Antibody replacements against a 4Fe-4S ferredoxin-type protein

The target is a 4Fe-4S ferredoxin-type domain-containing protein from a Deltaproteobacteria bacterium.

Target sequence: MLRKEILIFSERCCGCLLCELICSATNRNAFSPEEAFISVRPDPRGAYFTVQRKEGCKGCGRCVEACPTGALVFEEAA

Starting antibody Fv, with heavy (HC) and light (LC) chains each numbered sequentially: VH: EVQLVQSGAEVKKPGSSVKVSCKASGYTFSDHLLHWVRQAPGQSLEWIGYIFPLIGFTDYNQKFKNRATLTVDNPTNTAYMELSSLRSEDTAFYYCVNFYGNRDYWGQGTLVTVSS VL: DIQLTQSPSTLSASVGDRVTITCRASESVTYNGENYLTWFQQKPGKAPKLLMYAGSKLASGVPSRFSGSGSGTEFTLTISSLQPDDFATYYCQQDDTGRFSFGQGTKVEVK

Here is the predicted structure of the unmutated complex.
């Protein structure tokens, strides 16, 4: 199976948290935000959000599929 | 106590559609994936897909992606599985399933019979 | 798509026998040291019931004569001394971030 990397463009993030929700739900079969392998936090200056992948992420891509803004996308493999 | 209660048995003709309901109680419905699994009589289990009710996110087994539709009605804690373009090989018990707290909770099953 | 193949498909045994069922996955189901492999027991006319999770952990209320082992692509369910209540069909199942698949089943029937 061809696996694509997940790229993060935090400047595109709208702060909806859909990525955190689906990540925790599919990894724990229940909503559990602290157990998501992706986090979205408000920038301290208040203008945008910071999106980060955590250790333990499986690279499954459910967060990319849920993201409405393109803050998370697949990298095209060569 | 977690309970999943499904709608009753259905007899359908080939080419038609069926919609099976699953009413949940005993847990926060919107917070958990709900899976749908089927089993033809005497055959193995087959995963259809899941829905995450909180955000409406669905994921399907590729075999069913063009024929199955999973939906929810959050105010009534009810999930639905619709399967279109029915064929005789779709005759099966259909189950909704929740995996919560290292336990499995299965609906009682809904027999869908497809025959002319 | 992770495919699971069980062996044997059917097994005839007597009470007291040691029973071994194997589940083989087309890809590893071990991630970050955790096994995403579950065993179910199913009796005729009933929904499946969770037997073991994480490859080797007993579900609540499951007798200690059941044990599981394995990692990666090969897993084994063992019943150390078969009891009358253990005649059933057994399925392995994998969970790939919410995407399930099931083995074809192993029917354990009276000899």

All structures and binding outcomes here are predicted from computed complexes, not measured.

1. Problem: HC Asp59, in CDR-H2, forms a salt bridge with target Arg62. What does HC D59F do? Solution: The modelled interface holds about level, so the starting design remains the parent. Phe59 packs against Arg62, while LC Arg99 loses its contacts with target Arg62 and Glu65. The new packing may offset the lost charge pairing.

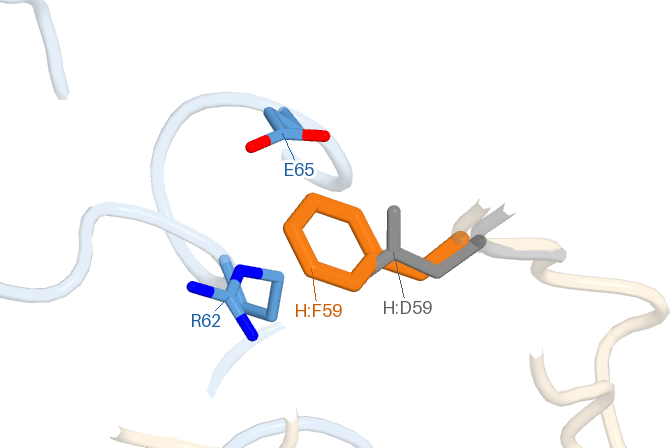
HC D59F beside target Arg62 and Glu65, with the old side chain gray, the new one orange and target residues blue. Only one of the repeated predictions is pictured each time, with dashes for its possible hydrogen bonds; the text counts only contacts that most of the models share.

2. Problem: HC D59E lengthens the acid that pairs with target Arg62. How does this mutant fare? Solution: The modelled interface deteriorates sharply, and Asp59 stays. No reliable pose emerges to explain why. Since phenylalanine is tolerated, size alone is an unlikely cause; the longer acid may bring its charge too near target Glu65.

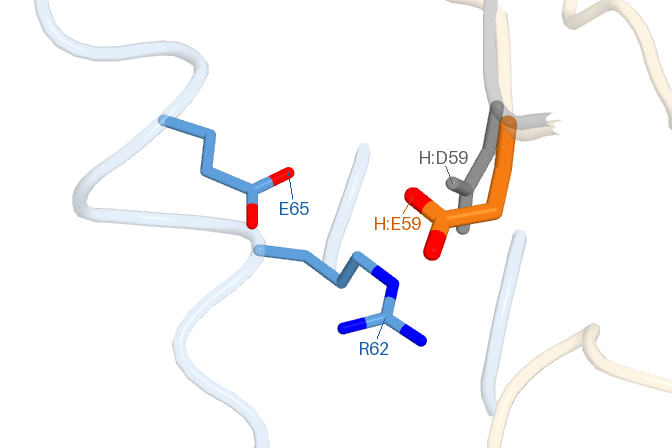
HC D59E with target Arg62 and Glu65.

3. Problem: HC Phe99, in CDR-H3, only grazes target Asn29. What follows from HC F99Q? Solution: The modelled interface improves, and this mutant becomes the parent. Gln99 makes no lasting target contact, but HC Asp31, His32 and Tyr100 gain contacts with target Arg28, while LC Tyr36 releases target Lys58. The benefit seems indirect, perhaps because removing the ring lets neighboring loops settle.

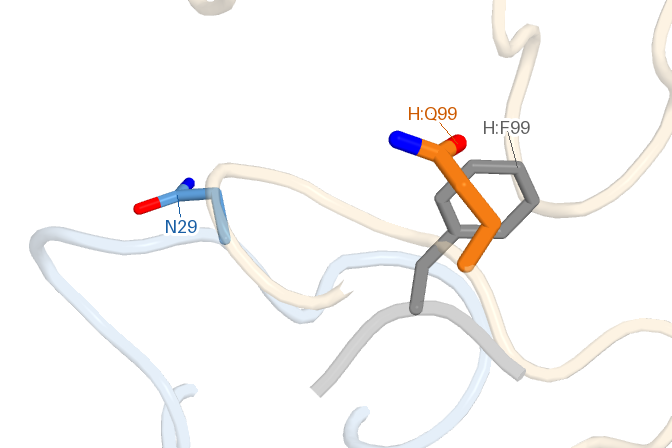
HC F99Q with target Asn29.

4. Problem: HC Leu33, in CDR-H1, rests on Ala25 and Thr26 of a target helix. What is the effect of HC L33N? Solution: The modelled interface deteriorates, and the parent is kept. Asn33 hydrogen-bonds to target Asn29 and the Ala25 backbone, but the pose shifts and the hydrogen bonds to target Arg28 disappear. The new polar contacts apparently cannot replace leucine's nonpolar fit.

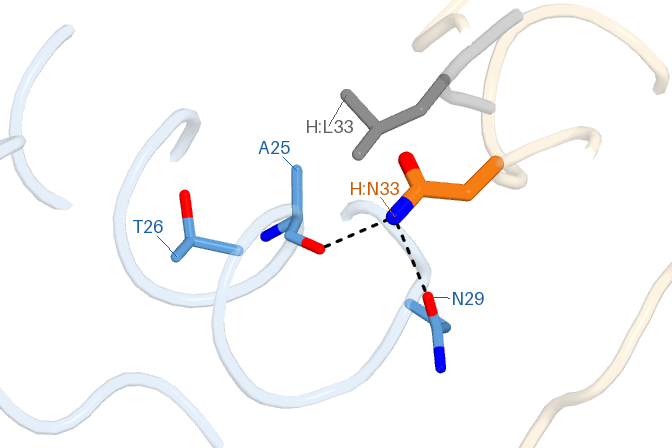
HC L33N with target Ala25, Thr26 and Asn29.

5. Problem: In CDR-L3, LC Gly98 brushes target Thr26, and LC Arg99 lies against target Arg62 despite their like charges. What happens with LC G98P/R99I? Solution: The modelled interface deteriorates severely, so neither replacement is retained. The mutant has no dependable pose. Proline may constrain the loop, and isoleucine removes a long, charged side chain, but their effects cannot be separated.

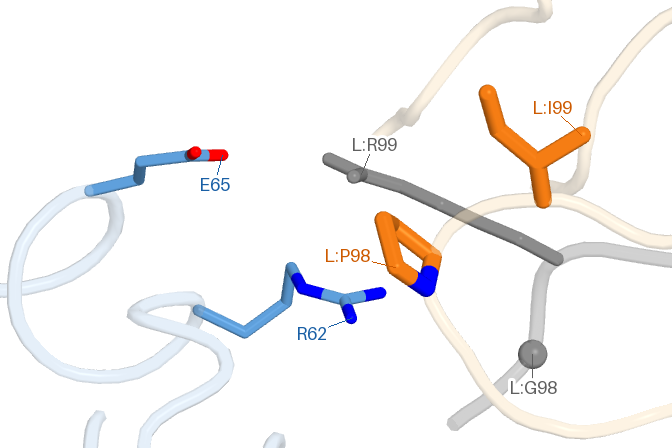
LC G98P/R99I laid onto the parent's pose, with target Arg62 and Glu65.

6. Problem: HC L33Q puts a longer amide where leucine meets target Ala25 and Thr26. What is the result? Solution: A large deterioration of the modelled interface leaves Leu33 in place. No convincing pose is found. Together with the asparagine mutant, this suggests that the helix surface prefers a nonpolar partner.

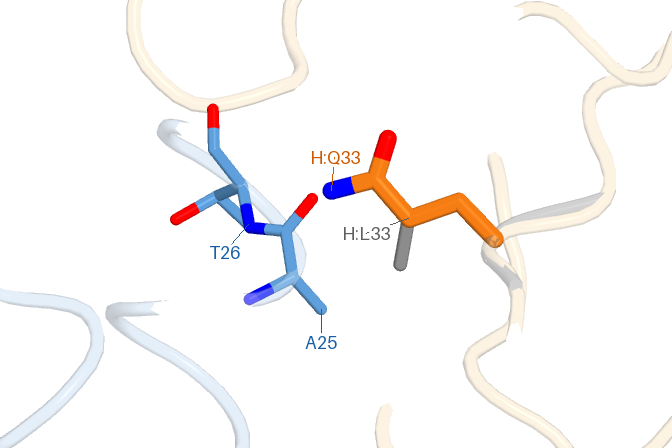
HC L33Q laid onto the parent's pose, with target Ala25 and Thr26.

7. Problem: LC Thr97, in CDR-L3, packs against target Lys58 and Cys60 and hydrogen-bonds to target Arg62. What does LC T97S change? Solution: The modelled interface improves, giving a new parent. Ser97 hydrogen-bonds to target Asn27 and Lys58, packs against Cys60 and Arg62, and keeps its backbone bond to Arg62. HC Tyr100 gains a bond to the Asn27 backbone, although the bonds to target Arg28 go. Shedding the methyl group probably frees the hydroxyl to reach new partners.

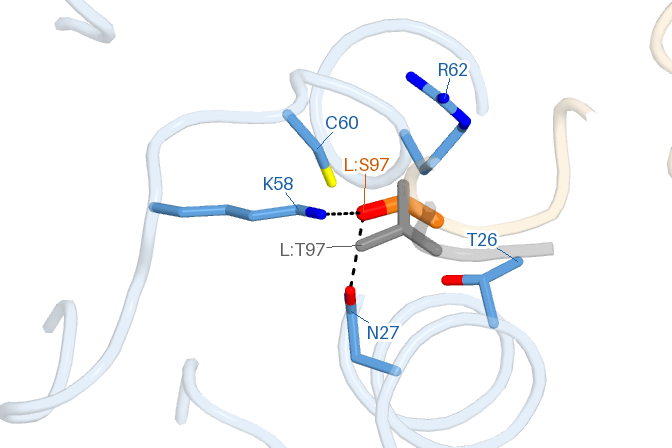
LC T97S with target Thr26, Asn27, Lys58, Cys60 and Arg62.

8. Problem: LC Arg99 now packs against target Arg62 and forms a salt bridge with target Glu65. How does LC R99K compare? Solution: The modelled interface deteriorates, and arginine stays. Lys99 remains near the like charge of Arg62 without the packing or the salt bridge, and LC Asp96 loses its backbone bond to Arg62. Arginine's flat guanidinium group probably suits lying against another arginine while reaching an acid.

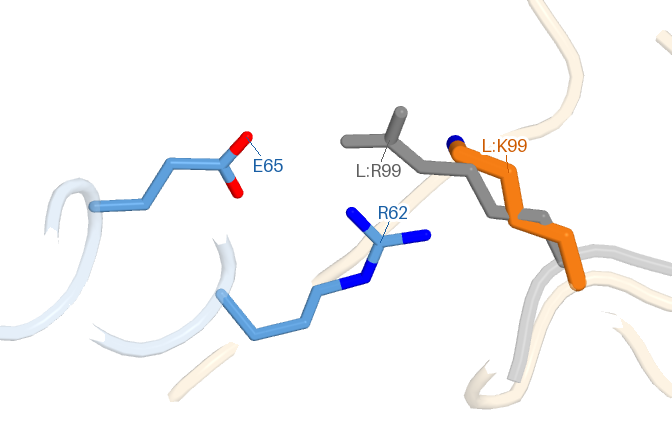
LC R99K with target Arg62 and Glu65.

9. Problem: LC Tyr31, in CDR-L1, leans on target Lys58. What comes of LC Y31H? Solution: The parent stands, because the modelled interface deteriorates. His31 still touches Lys58, but LC Asp96, Ser97 and Arg99 each lose a contact with target Arg62. The smaller ring may support neighboring CDR-L3 less well.

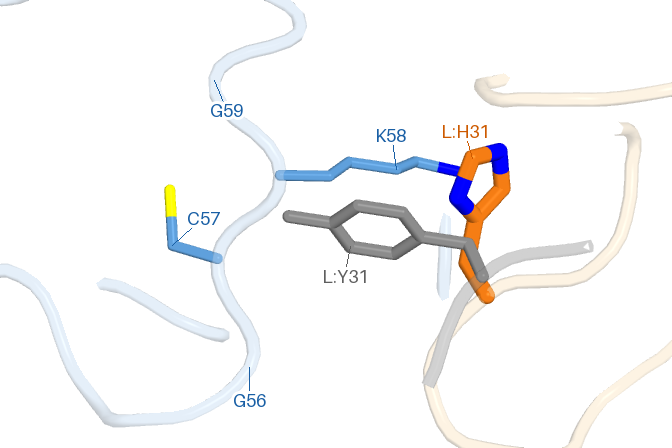
LC Y31H with target Gly56, Cys57, Lys58 and Gly59.

10. Problem: HC Phe57, in CDR-H2, covers target Ile22, Glu65 and Ala66. LC Asp96, in CDR-L3, pairs with target Lys58 and bonds through its backbone to target Arg62. How does HC F57L/LC D96Y fare? Solution: The modelled interface deteriorates greatly, and both replacements are dropped. With no trustworthy pose, the cause could be the loss of broad aromatic packing, of the salt bridge, or of both.

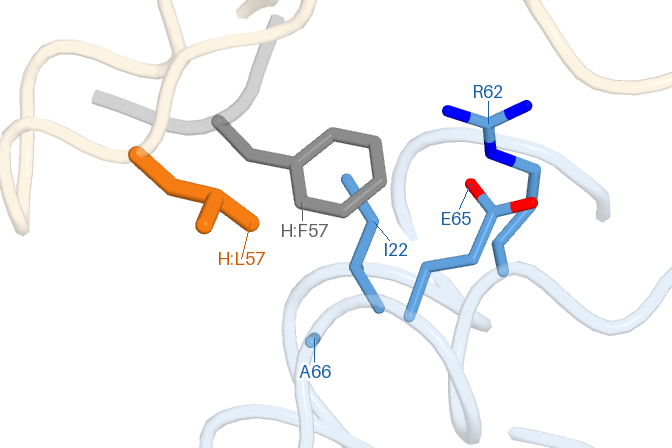
HC F57L with target Ile22, Arg62, Glu65 and Ala66.

11. Problem: HC Phe52, in CDR-H2, sits on target Leu21, Ile22 and Ala25. What does HC F52S do? Solution: The modelled interface deteriorates steeply, so Phe52 remains. The mutant finds no reliable pose. A small, polar serine presumably leaves this hydrophobic face of the helix uncovered.

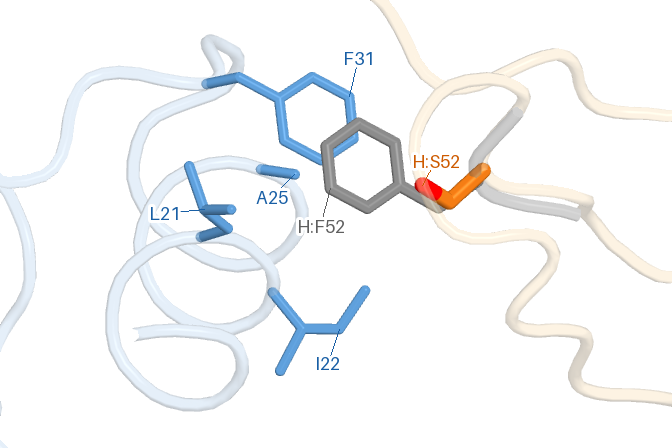
HC F52S with target Leu21, Ile22, Ala25 and Phe31.

12. Problem: LC D96E extends the acid that engages target Lys58 and whose backbone bonds to target Arg62. What is the outcome? Solution: The modelled interface deteriorates markedly, and the parent is unchanged. Glu96 forms salt bridges with both Lys58 and target Arg3, but its backbone bond to Arg62 is gone. LC Ser97 also loses its hydrogen bonds to Arg62 and target Asn27. The extra length seems to pull CDR-L3 out of position.

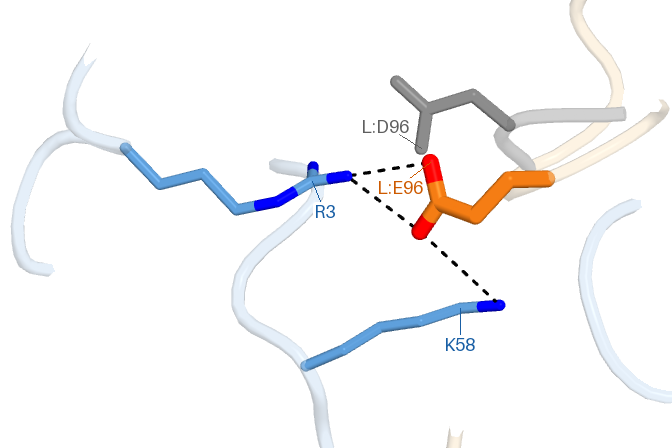
LC D96E with target Arg3 and Lys58.

13. Problem: HC Asp31, in CDR-H1, packs against target Phe31. What follows from HC D31Y? Solution: The modelled interface is essentially unchanged, and Asp31 is kept. Tyrosine packs against the same target ring, while on the other chain LC Tyr31 gains contacts with target Gly56. This heavy-chain position appears tolerant, with no clear reward for aromatic pairing.

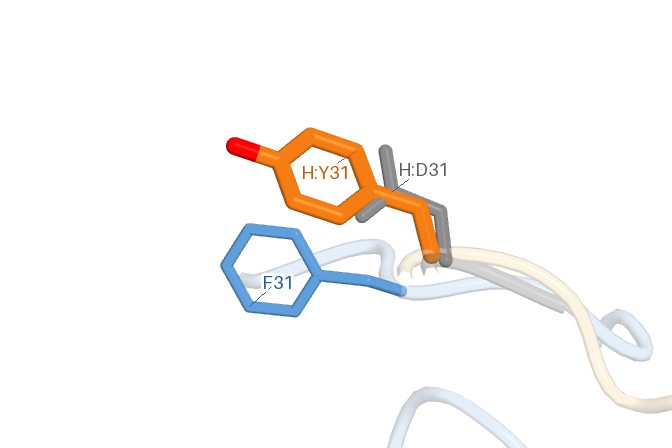
HC D31Y with target Phe31.

14. Problem: HC Gln99 has no persistent target contact, and LC Glu27, in CDR-L1, barely reaches target Met1. What happens with HC Q99R/LC E27L? Solution: The modelled interface improves, and the parent takes on both replacements. HC Arg99 packs against target Asn29, and HC Gly101 forms a backbone bond with it. HC Tyr100 moves from target Asn27, Arg28 and Asn29 to Ala30 and the Phe31 backbone. LC Leu27 makes no steady contact. The rearranged CDR-H3 may explain the gain, but neither replacement is tested alone.

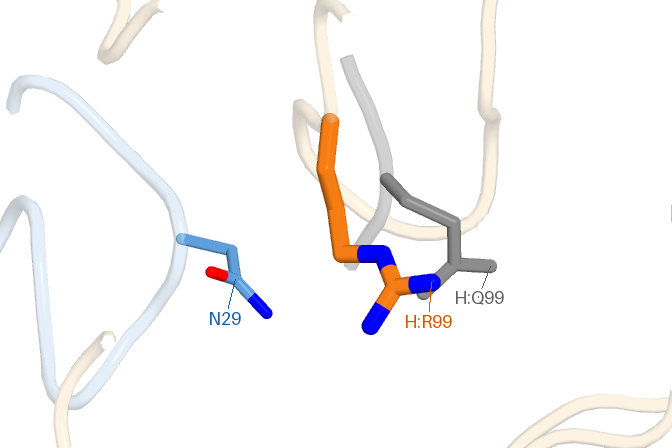
HC Q99R with target Asn29.

15. Problem: HC Gly101, in CDR-H3, shares a backbone bond with target Asn29. LC Tyr31 now packs against target Gly56, Cys57 and Lys58 and hydrogen-bonds to their backbone. How does HC G101A/LC Y31F compare? Solution: The modelled interface deteriorates, and neither replacement is adopted. Ala101 keeps the backbone bond, but LC Phe31 retains only the Lys58 packing. CDR-L3 loses the same target Arg62 contacts as in the LC Y31H mutant. The missing hydroxyl is a plausible cause, though alanine may contribute.

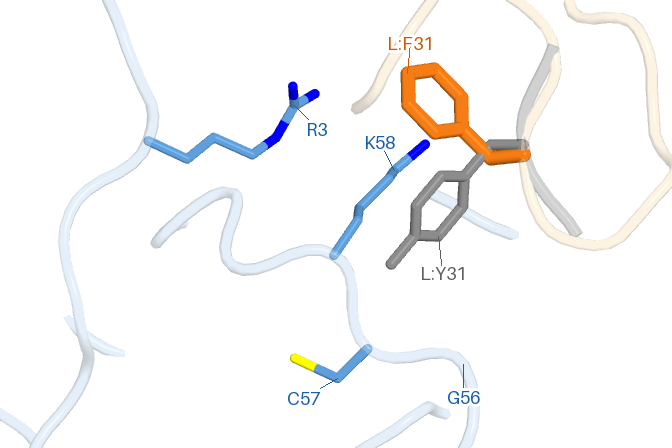
LC Y31F with target Arg3, Gly56, Cys57 and Lys58.

16. Problem: HC Leu33 packs against target Ala25 and Thr26, while LC Arg99 engages target Arg62 and Glu65. What does HC L33R/LC R99H do? Solution: The modelled interface deteriorates heavily, and the parent is retained. No credible pose emerges. Earlier single replacements at both positions were unfavorable, so either change could be responsible.

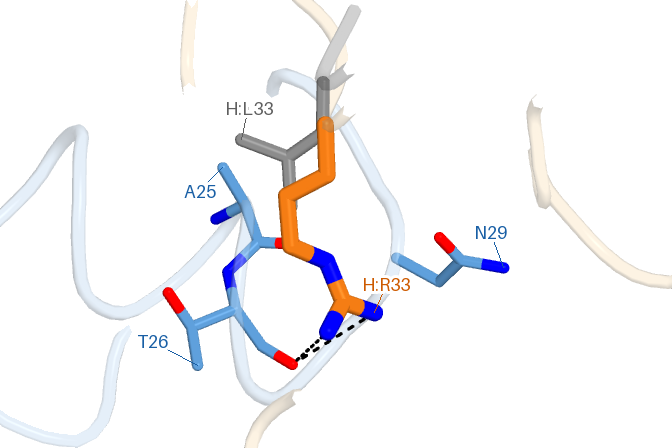
HC L33R with target Ala25, Thr26 and Asn29.

The best design is mutant 14, which differs from the start by HC F99R/LC E27L/LC T97S. Its modelled interface is greatly improved over the starting one and is predicted with moderate confidence.

Final sequence: VH: EVQLVQSGAEVKKPGSSVKVSCKASGYTFSDHLLHWVRQAPGQSLEWIGYIFPLIGFTDYNQKFKNRATLTVDNPTNTAYMELSSLRSEDTAFYYCVNRYGNRDYWGQGTLVTVSS VL: DIQLTQSPSTLSASVGDRVTITCRASLSVTYNGENYLTWFQQKPGKAPKLLMYAGSKLASGVPSRFSGSGSGTEFTLTISSLQPDDFATYYCQQDDSGRFSFGQGTKVEVK

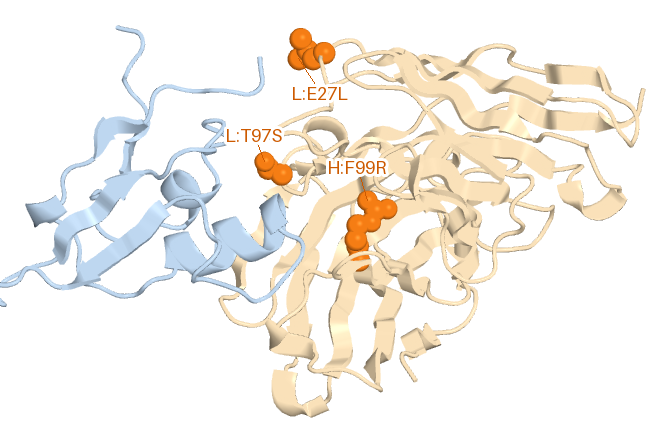
The final complex, with the target pale blue, the binder pale orange and side chains that differ from the start as orange spheres.

The predictions favor nonpolar cover for the target's helices: HC Phe52 on Leu21, Ile22 and Ala25, and HC Leu33 on Ala25 and Thr26. HC Phe57 covers Ile22, Glu65 and Ala66, though it is never replaced alone.

Around target Lys58, Arg62 and Glu65, they favor precisely sized polar side chains: a short acid at LC 96, a small hydroxyl at LC 97 and arginine at LC 99. Tyrosine at LC 31 supplies a ring and a hydroxyl for the target loop from Gly56 to Lys58. At target Asn29, the best design uses HC Arg99 and the HC Gly101 backbone, while HC 31 and HC 59 each tolerate an aromatic residue without clear gain.

The models argue against polar replacements at HC 33 and HC 52, histidine at LC 31, lysine at LC 99, and glutamate at HC 59 or LC 96. On this target, keeping a charge or adding a hydrogen bond is no assurance of better predicted binding when neighboring contacts are lost.